Designing a minibinder against an rRNA methyltransferase F PUA-like protein

The target is rRNA small subunit methyltransferase F RNA-binding PUA-like domain-containing protein.

Target sequence: MRAFILKYLRDRFSIQKKIFSNYSFIIKGEKIWIVYKDVLEKNLDGLNIESVGLLFGRYFKRQERFKPTTNALQIFGRYATKNIVELNEKEKDMYIKGYDLEKKLNLEEGYVIIKFKNDILGCGLYRNGKIKNQIPKARKIF

Starting binder: MDKRAKIIKEVIKKLGKKYGDENLYKIGEKVGIPAAFVLRHLPERSPTALLINVKEMFKDVSGEYLPMEAYKELEKKLASQ

Modelled complex:
């Protein structure tokens, strides 16, 4: 799993695997957690990964597809040089509100890093001139 | 813990107390920890980027969408930081 994740990040985003040398990936079902290696060395017994790690992404086994989280992209996307989509002010306002974007780009279909100025905002899904928003909505009714 | 991560935790916990929902109280803790993790790596992270992350983390932890009341309170409090 580690080798697959690092290959995906290098192929899709040009993020070098050396960036992850001090981290471990922990797979729990479909969820992939990232944690500092030294935290694992100190806590060998029964530790809840949700209390010490960060949800890094999900692996969909049937589709053989990895989806990075917003956390993963915000922390590690600054090392990316490929498949980054720069938004203007109006596009950024639409993106943060949860709308899809009409934006024709010369890049392969798949997940993209959404950037506005110096901010990596999160994930998008590019397909055929559209970026599908990956931000969950907010609700008025609890 | 970063002040912003404490704000996130406390806003979500306040909803749990207000609505008598113990799960929201526990969710506040589960969202605050990863927020602190990210803020340690990206202390310059904008309120906009942080809010997008909180919406996702809340959904991932709870299985539900972040209540708009919490979103609006976070937006106000984080913008003043």
């Amino acid at each position: 799993m580690r080798a697959f994740i690092l290959k995906y990040l290098r192929d899709r985003f040009s993020i070098q695997k050396k960036i992850f040398s001090n981290y471990s990936f922990i797979i729990k079902g479909e969820k992939i957690w990232i944690v500092y290696k030294d935290v694992l060395e100190k806590n060998l017994d029964g530790l809840n990964i949700e209390s010490v790690g960060l949800l890094f992404g999900r692996y969909f086994k049937r589709q053989e597809r990895f989806k990075p989280t917003t956390n993963a992209l915000q922390i590690f996307g600054r090392y990316a040089t490929k498949n980054i989509v720069e938004l203007n002010e109006k596009e950024k306002d639409m993106y943060i509100k949860g709308y899809d974007l009409e934006k024709k780009l010369n890049l392969e279909e798949g997940y993209v890093i959404i950037k506005f100025k110096n901010d990596i905002l999160g994930c998008g899904l590019y397909r055929n001139g559209k970026i599908k928003n990956q931000i969950p909505k907010a609700r008025k009714i609890f | 813990m970063d002040k912003r991560a404490k704000i996130i935790k406390e806003v979500i916990k306040k909803l749990g107390k207000k609505y008598g929902d113990e799960n929201l109280y526990k969710i506040g803790e589960k969202v605050g920890i990863p927020a602190a993790f990210v803020l340690r790596h990206l202390p310059e992270r904008s309120p906009t980027a942080l809010l997008i992350n909180v919406k996702e983390m809340f959904k991932d932890v709870s299985g539900e969408y972040l209540p708009m009341e919490a979103y609006k309170e976070l937006e106000k409090k984080l913008a003043s930081q």

Nothing here was measured in a lab: all structures and outcomes are computed predictions.

Trial 1. M57T changes a methionine in the binder's third helix that rests against the target's N71. The variant comes out behind in the prediction, so the starting design remains the parent, meaning the best design so far. No reliable binding pose emerges, which leaves the new contacts unknown. Threonine may be too short to reach N71, and its branching is less suited to a helix.

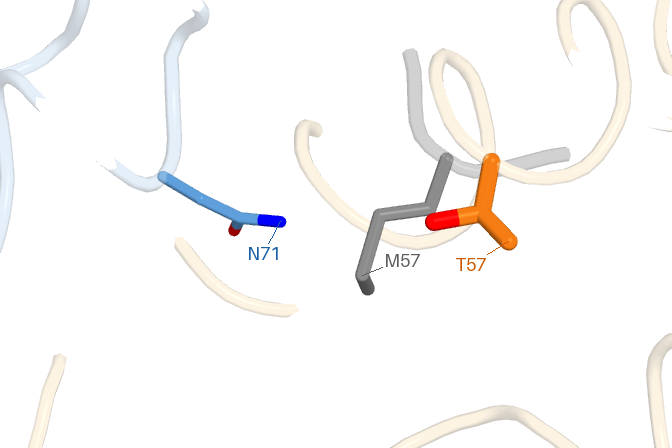
M57T laid onto the parent's pose near target N71, with the old side chain gray, the new one orange and target residues blue. In every panel, a dashed line is a polar contact in that particular model; the text follows the consensus of the predictions, so the two can differ.

Trial 2. N53G removes a side chain, one turn earlier in that helix, that packs and hydrogen-bonds with the target's N71. Predicted binding is much stronger, and this becomes the parent. G53 bonds to N71 through its backbone, binder R45 and E56 gain hydrogen bonds to N71 too, and binder F37 reaches target I34. Glycine usually costs helix stability, but here losing the side chain probably lets the helix settle closer to the target.

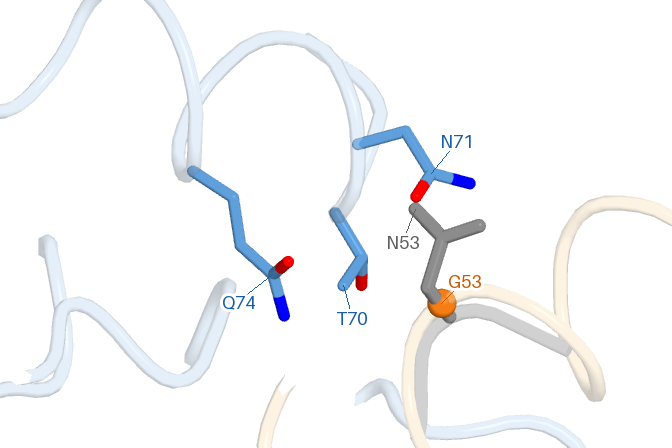
N53G beside target T70, N71 and Q74.

Trial 3. R40E+M68I alters the binder's second and fourth helices. R40 lies against the target's Y36, while M68 touches target A138 and makes a backbone hydrogen bond with R139. The pair is expected to help, and both mutations are carried forward. E40 hardly contacts Y36, whereas I68 keeps the methionine's contacts and adds packing on R139. Better packing or a better charge match to this basic target could be responsible, but neither mutation is tested alone.

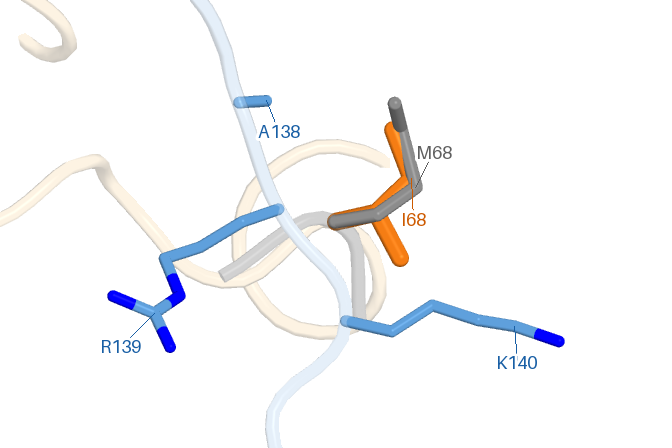
M68I with target A138, R139 and K140.

Trial 4. E56L replaces a third-helix glutamate that packs on the target's T69, T70 and P136 and hydrogen-bonds to both the backbone and side chains of T70 and N71. It falls far behind the parent in the prediction and is dropped. Leucine still touches T70 and P136 but makes none of those bonds. The likely cost is covering the target's polar groups without giving them a partner.

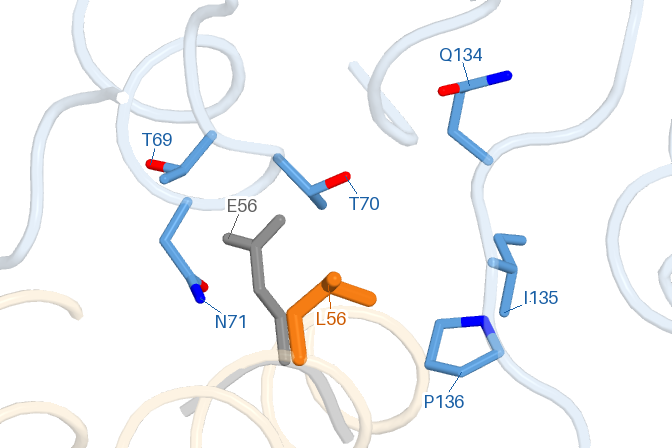
E56L among target T69, T70, N71, Q134, I135 and P136.

Trial 5. L66A shortens a binder loop residue whose only target contact is a backbone hydrogen bond with R139. Predicted binding is much weaker, so the parent keeps its leucine. The backbone bond survives, although binder K55 loses its bond to the backbone of target P136 and binder H41 stops packing on target Y23. The contacts at position 66 do not explain the drop; leucine may help hold the binder's own loop in shape.

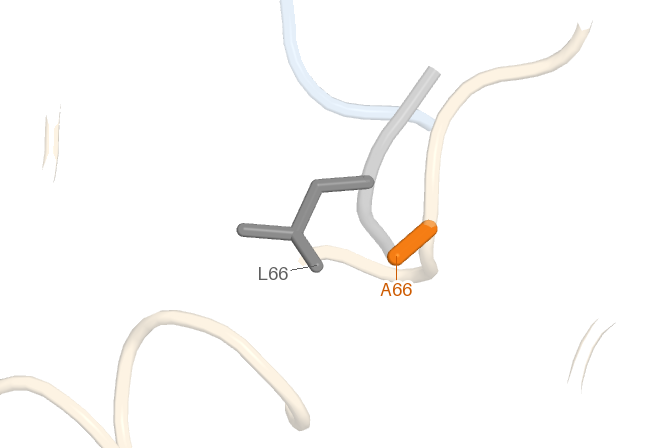
L66A, with no target residue close enough to be drawn.

Trial 6. R45I changes an arginine that lies against the target's Q74, in the loop between the binder's second and third helices. The prediction is about level, and the parent stays. Isoleucine only grazes Q74, and binder G53 and E56 each lose a hydrogen bond to target N71. Arginine appears dispensable, though a short, branched replacement brings no net benefit.

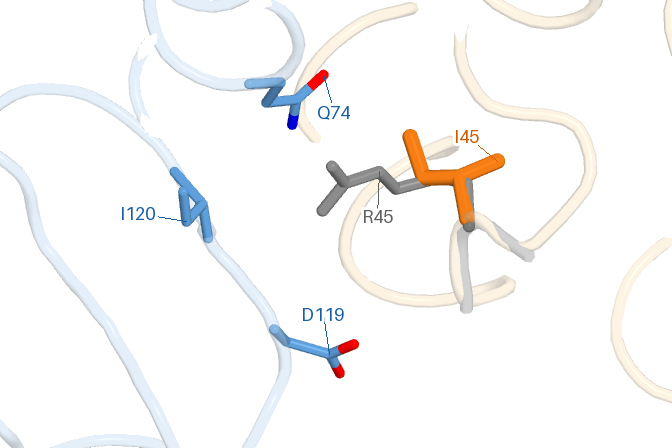
R45I near target Q74, D119 and I120.

Trial 7. L42I rearranges a side chain in the same loop that touches the target's Q74, I75 and R78. Predicted binding is essentially unchanged, and the mutation is not kept. Isoleucine holds on to Q74 and I75 but misses R78, and the salt bridge from binder D60 to target R58 disappears. Neither lost contact seems decisive.

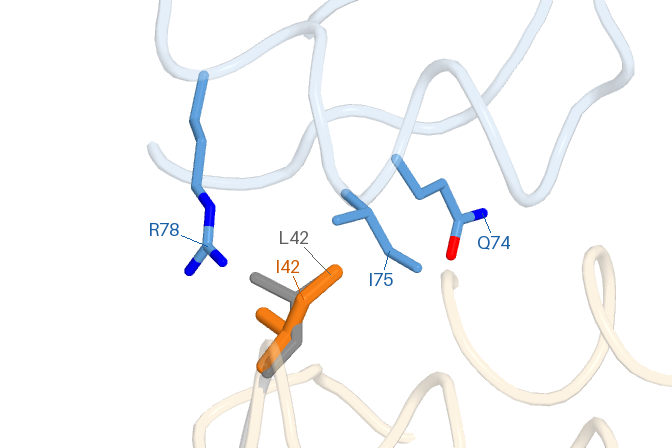
L42I against target Q74, I75 and R78.

Trial 8. L42N puts a polar residue in place of that leucine, again facing the target's Q74, I75 and R78. The variant ties with the parent in the prediction, so L42 remains. Asparagine gives up the packing and hydrogen-bonds to the backbone of Q74. One interaction may offset the other, suggesting that this spot need not be hydrophobic.

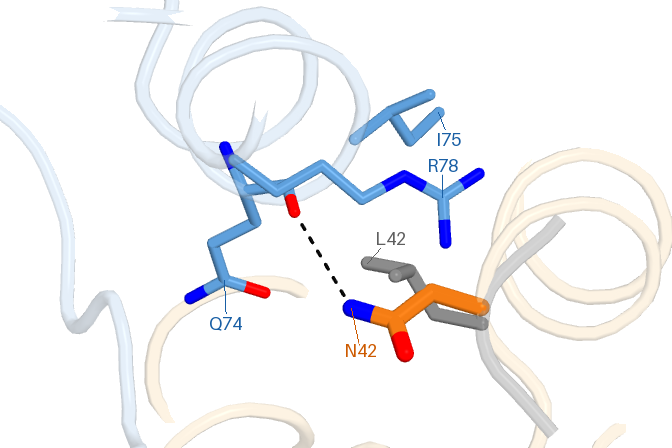
L42N with target Q74, I75 and R78.

Trial 9. E56M swaps the binder glutamate that bonds to the target's T70 and N71 for a long, flexible, nonpolar residue. This is expected to hurt badly and is discarded. Like leucine, methionine packs on target T70 and P136 without forming the hydrogen bonds. Two differently shaped hydrophobic residues now fare alike, which points to the missing carboxylate as the cause.

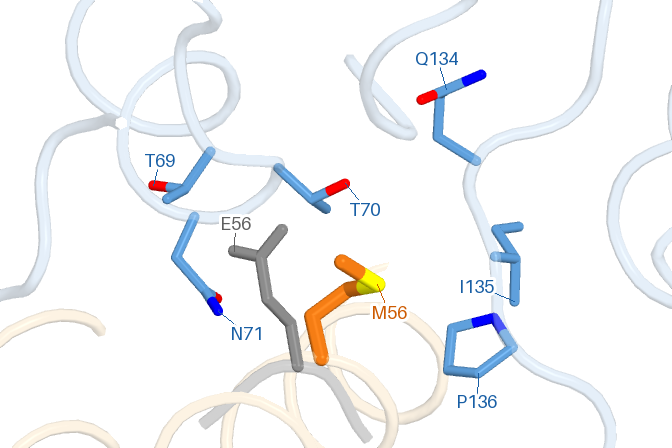
E56M among target T69, T70, N71, Q134, I135 and P136.

Trial 10. R45M returns to the binder's loop arginine beside target Q74. It comes out ahead in the prediction and becomes the new parent. Methionine keeps the Q74 packing that isoleucine mostly lost. Elsewhere, binder F37 gains a contact with target G53, while binder I33, V38 and H41 each lose one. A plausible reading is that methionine preserves arginine's reach while removing a positive charge near a basic target.

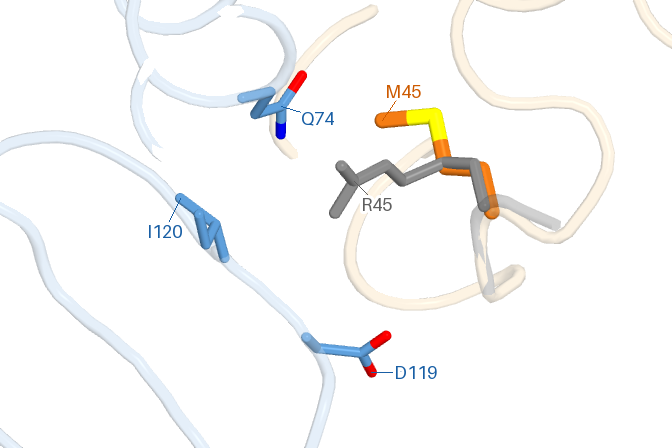
R45M near target Q74, D119 and I120.

Trial 11. K59R changes a third-helix lysine that leans on the target's P136. Predicted binding holds steady, and the parent is retained. Arginine leans on the same proline, although binder Y65 no longer does. The contact probably uses the hydrocarbon stem that lysine and arginine share.

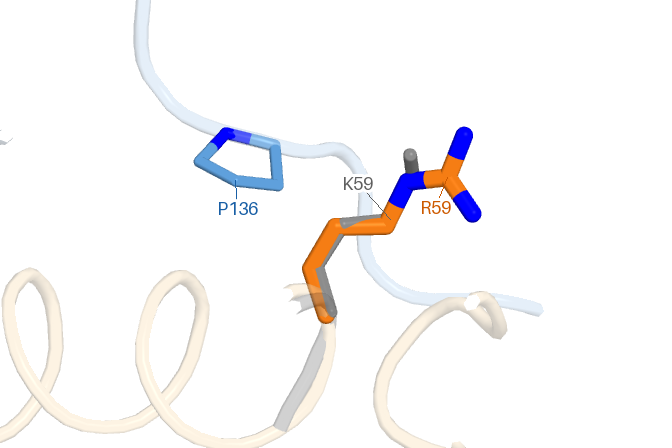
K59R next to target P136.

Trial 12. I33V trims a second-helix residue that sits against the target's S51. The prediction shows no real difference, so I33 stays. Valine still reaches S51, suggesting that the extra carbon contributes little. A salt bridge between binder E64 and target R139 is lost without evident cost.

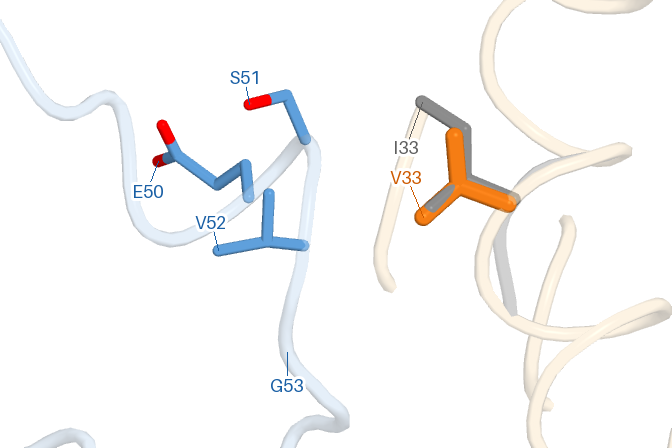
I33V beside target E50, S51, V52 and G53.

Trial 13. V38S+E56Q changes a second-helix valine that touches the target's N71, along with the glutamate bonded to target T70 and the neighboring backbone. Together they come out far behind in the prediction, and neither is kept. S38 contacts target I75 instead. Q56 packs in much the same place and bonds to the T70 side chain, but loses the bonds to the T70 and N71 backbone. An amide is a weaker acceptor than a carboxylate, which fits the earlier results at 56, although V38S may share the blame.

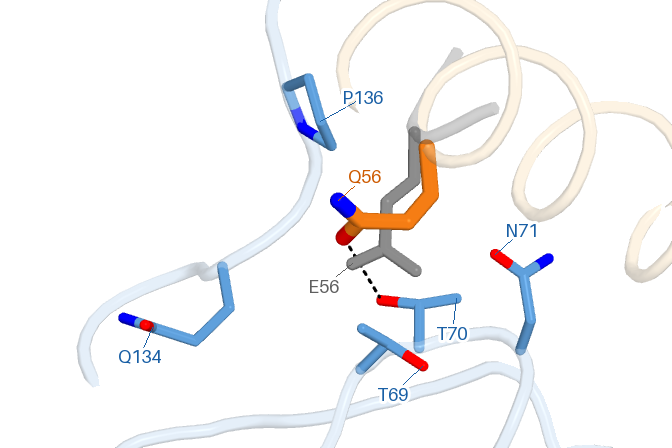
E56Q among target T69, T70, N71, Q134 and P136.

Trial 14. H41E replaces a second-helix histidine that hydrogen-bonds to the target's Y23 and Y36, packs on Y36 and I75, and bonds to R78 through its backbone. The expected effect is neutral, and the parent stands. Glutamate keeps all these hydrogen bonds and adds a salt bridge to R78, but stops packing on Y36. The gain and loss may cancel, with either side chain able to satisfy the tyrosine hydroxyls.

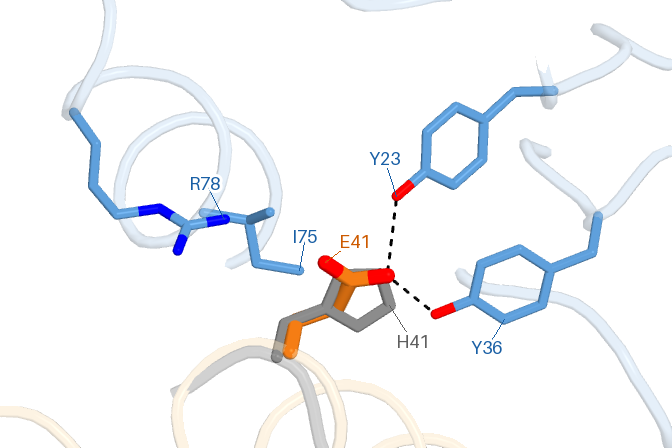
H41E with target Y23, Y36, I75 and R78.

Trial 15. P34H+K59R changes a second-helix proline that only brushes the target's L54, plus the lysine on target P136. The pair finishes even with the parent in the prediction and is not adopted. H34 packs on target W33 and bonds to the backbone of E50, while R59 stays on P136. Binder K30 gains a salt bridge to E50, but binder E56 loses its bond to the backbone of target N71. Since K59R was neutral alone, the histidine's new contacts seem to bring little overall.

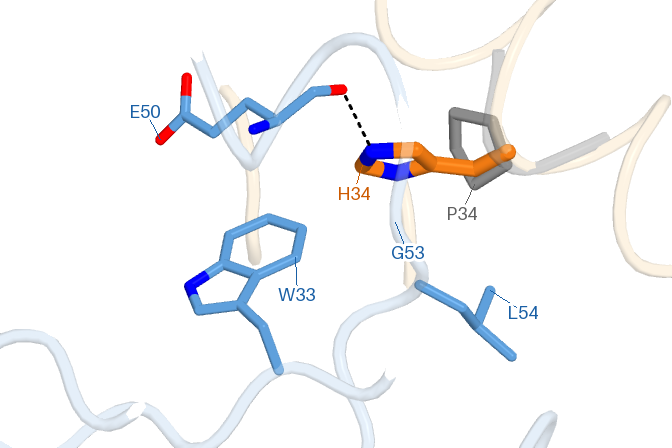
P34H near target W33, E50, G53 and L54.

Trial 16. Y65F removes the hydroxyl from a binder loop tyrosine that lies along the target's P136, K137, A138 and R139 and bonds to R139 through its backbone. Predicted binding stays about the same, so the tyrosine is kept. Phenylalanine preserves the packing, though the backbone bond drops out. The ring appears to matter more than its hydroxyl.

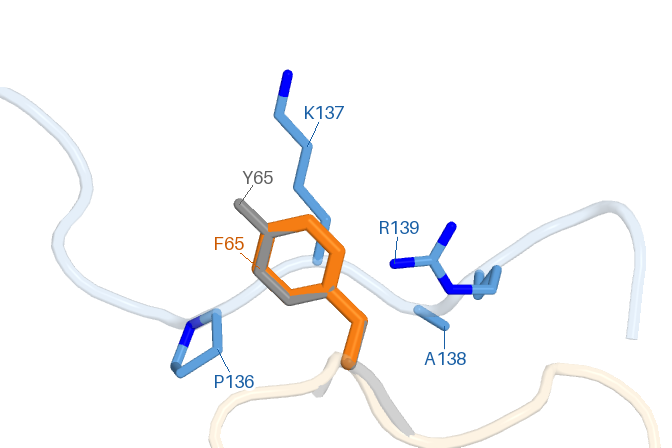
Y65F along target P136, K137, A138 and R139.

Trial 17. L42F+E69D changes the loop leucine on the target's Q74, I75 and R78, and a fourth-helix glutamate that just skims target F142. Predicted binding is weaker, and both mutations are dropped. F42 makes only faint contact with Q74 and R78, and D69 has no consistent target partner. The ring may be too bulky for a spot that accepted isoleucine and asparagine, or aspartate may weaken its helix; this trial cannot separate the two.

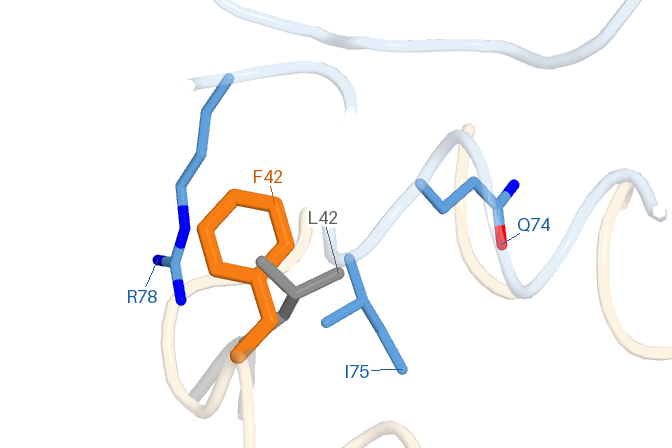
L42F with target Q74, I75 and R78.

Trial 18. M45K restores a positive charge at the binder loop position that packs on target Q74. It is expected to hurt, so methionine stays. Lysine keeps the packing and adds a hydrogen bond to Q74, and binder E56 regains a bond to target N71, so the contacts alone do not explain the result. With both lysine and arginine trailing methionine, positive charge is probably unwelcome here.

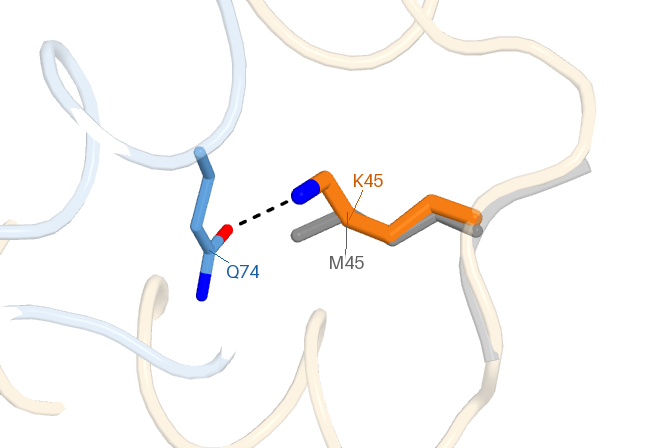
M45K next to target Q74.

Trial 19. E56L+E69Y replaces the glutamate bonded to target T70 and the N71 backbone, together with the one that skims target F142. The prediction puts this far behind the parent, and it is set aside. L56 again packs on target T70 and P136 with no hydrogen bonds. Y69 reaches target I141, while binder Y19 loses its contact with F142. E56L alone caused a similarly large drop, so it is the likely cause, and the tyrosine does not rescue it.

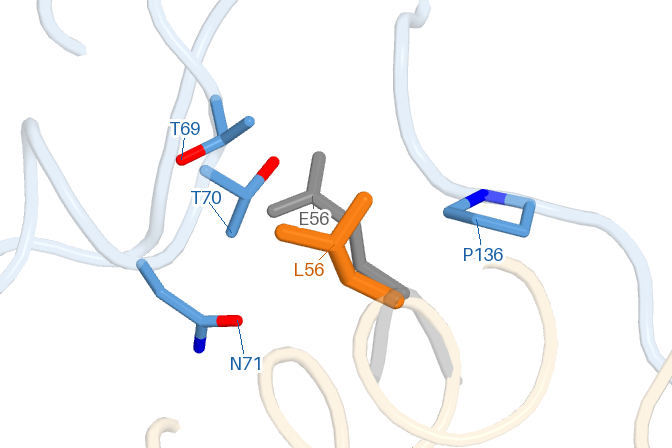
E56L among target T69, T70, N71 and P136.

The best design is the parent from trial 10, carrying R40E+R45M+N53G+M68I. Its interface is confidently modelled, and its predicted binding is much stronger than the starting design's.

Final binder: MDKRAKIIKEVIKKLGKKYGDENLYKIGEKVGIPAAFVLEHLPEMSPTALLIGVKEMFKDVSGEYLPIEAYKELEKKLASQ

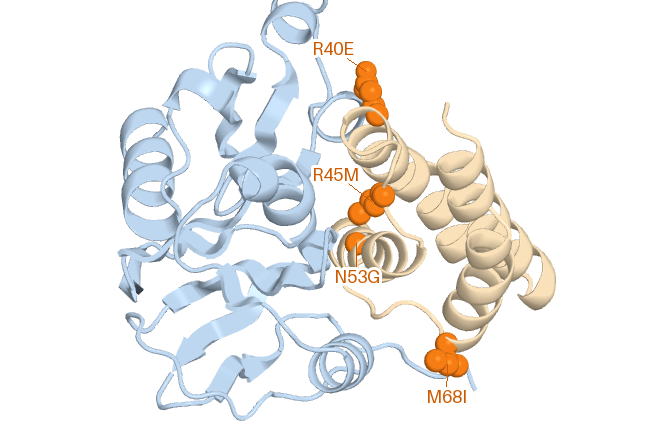
The final complex, with the target pale blue, the binder pale orange and the side chains that differ from the start as orange spheres.

What the predictions favor above all is a close, polar fit between the binder's third helix and the target's T70 and N71. That means glycine at 53, glutamate at 56 and methionine over threonine at 57. At binder position 45, they favor a long, uncharged side chain against target Q74. Along the target's P136 to K140, they support keeping an aromatic ring at 65 and leucine at 66, with the backbone of 66 and 68 bonding to R139. E40 and I68 are favored as a pair.

Binder F37, on target Y36, L54 and I75, and binder I52, on target Y95, L121 and I135, supply hydrophobic packing in the model, but neither was varied. There is some latitude elsewhere in the binder: isoleucine or valine at 33, histidine or glutamate at 41, leucine, isoleucine or asparagine at 42, and lysine or arginine at 59. The predictions argue against hydrophobic residues at 56, a positive charge at 45 and shortening 57 or 66, even where a replacement keeps or adds contacts.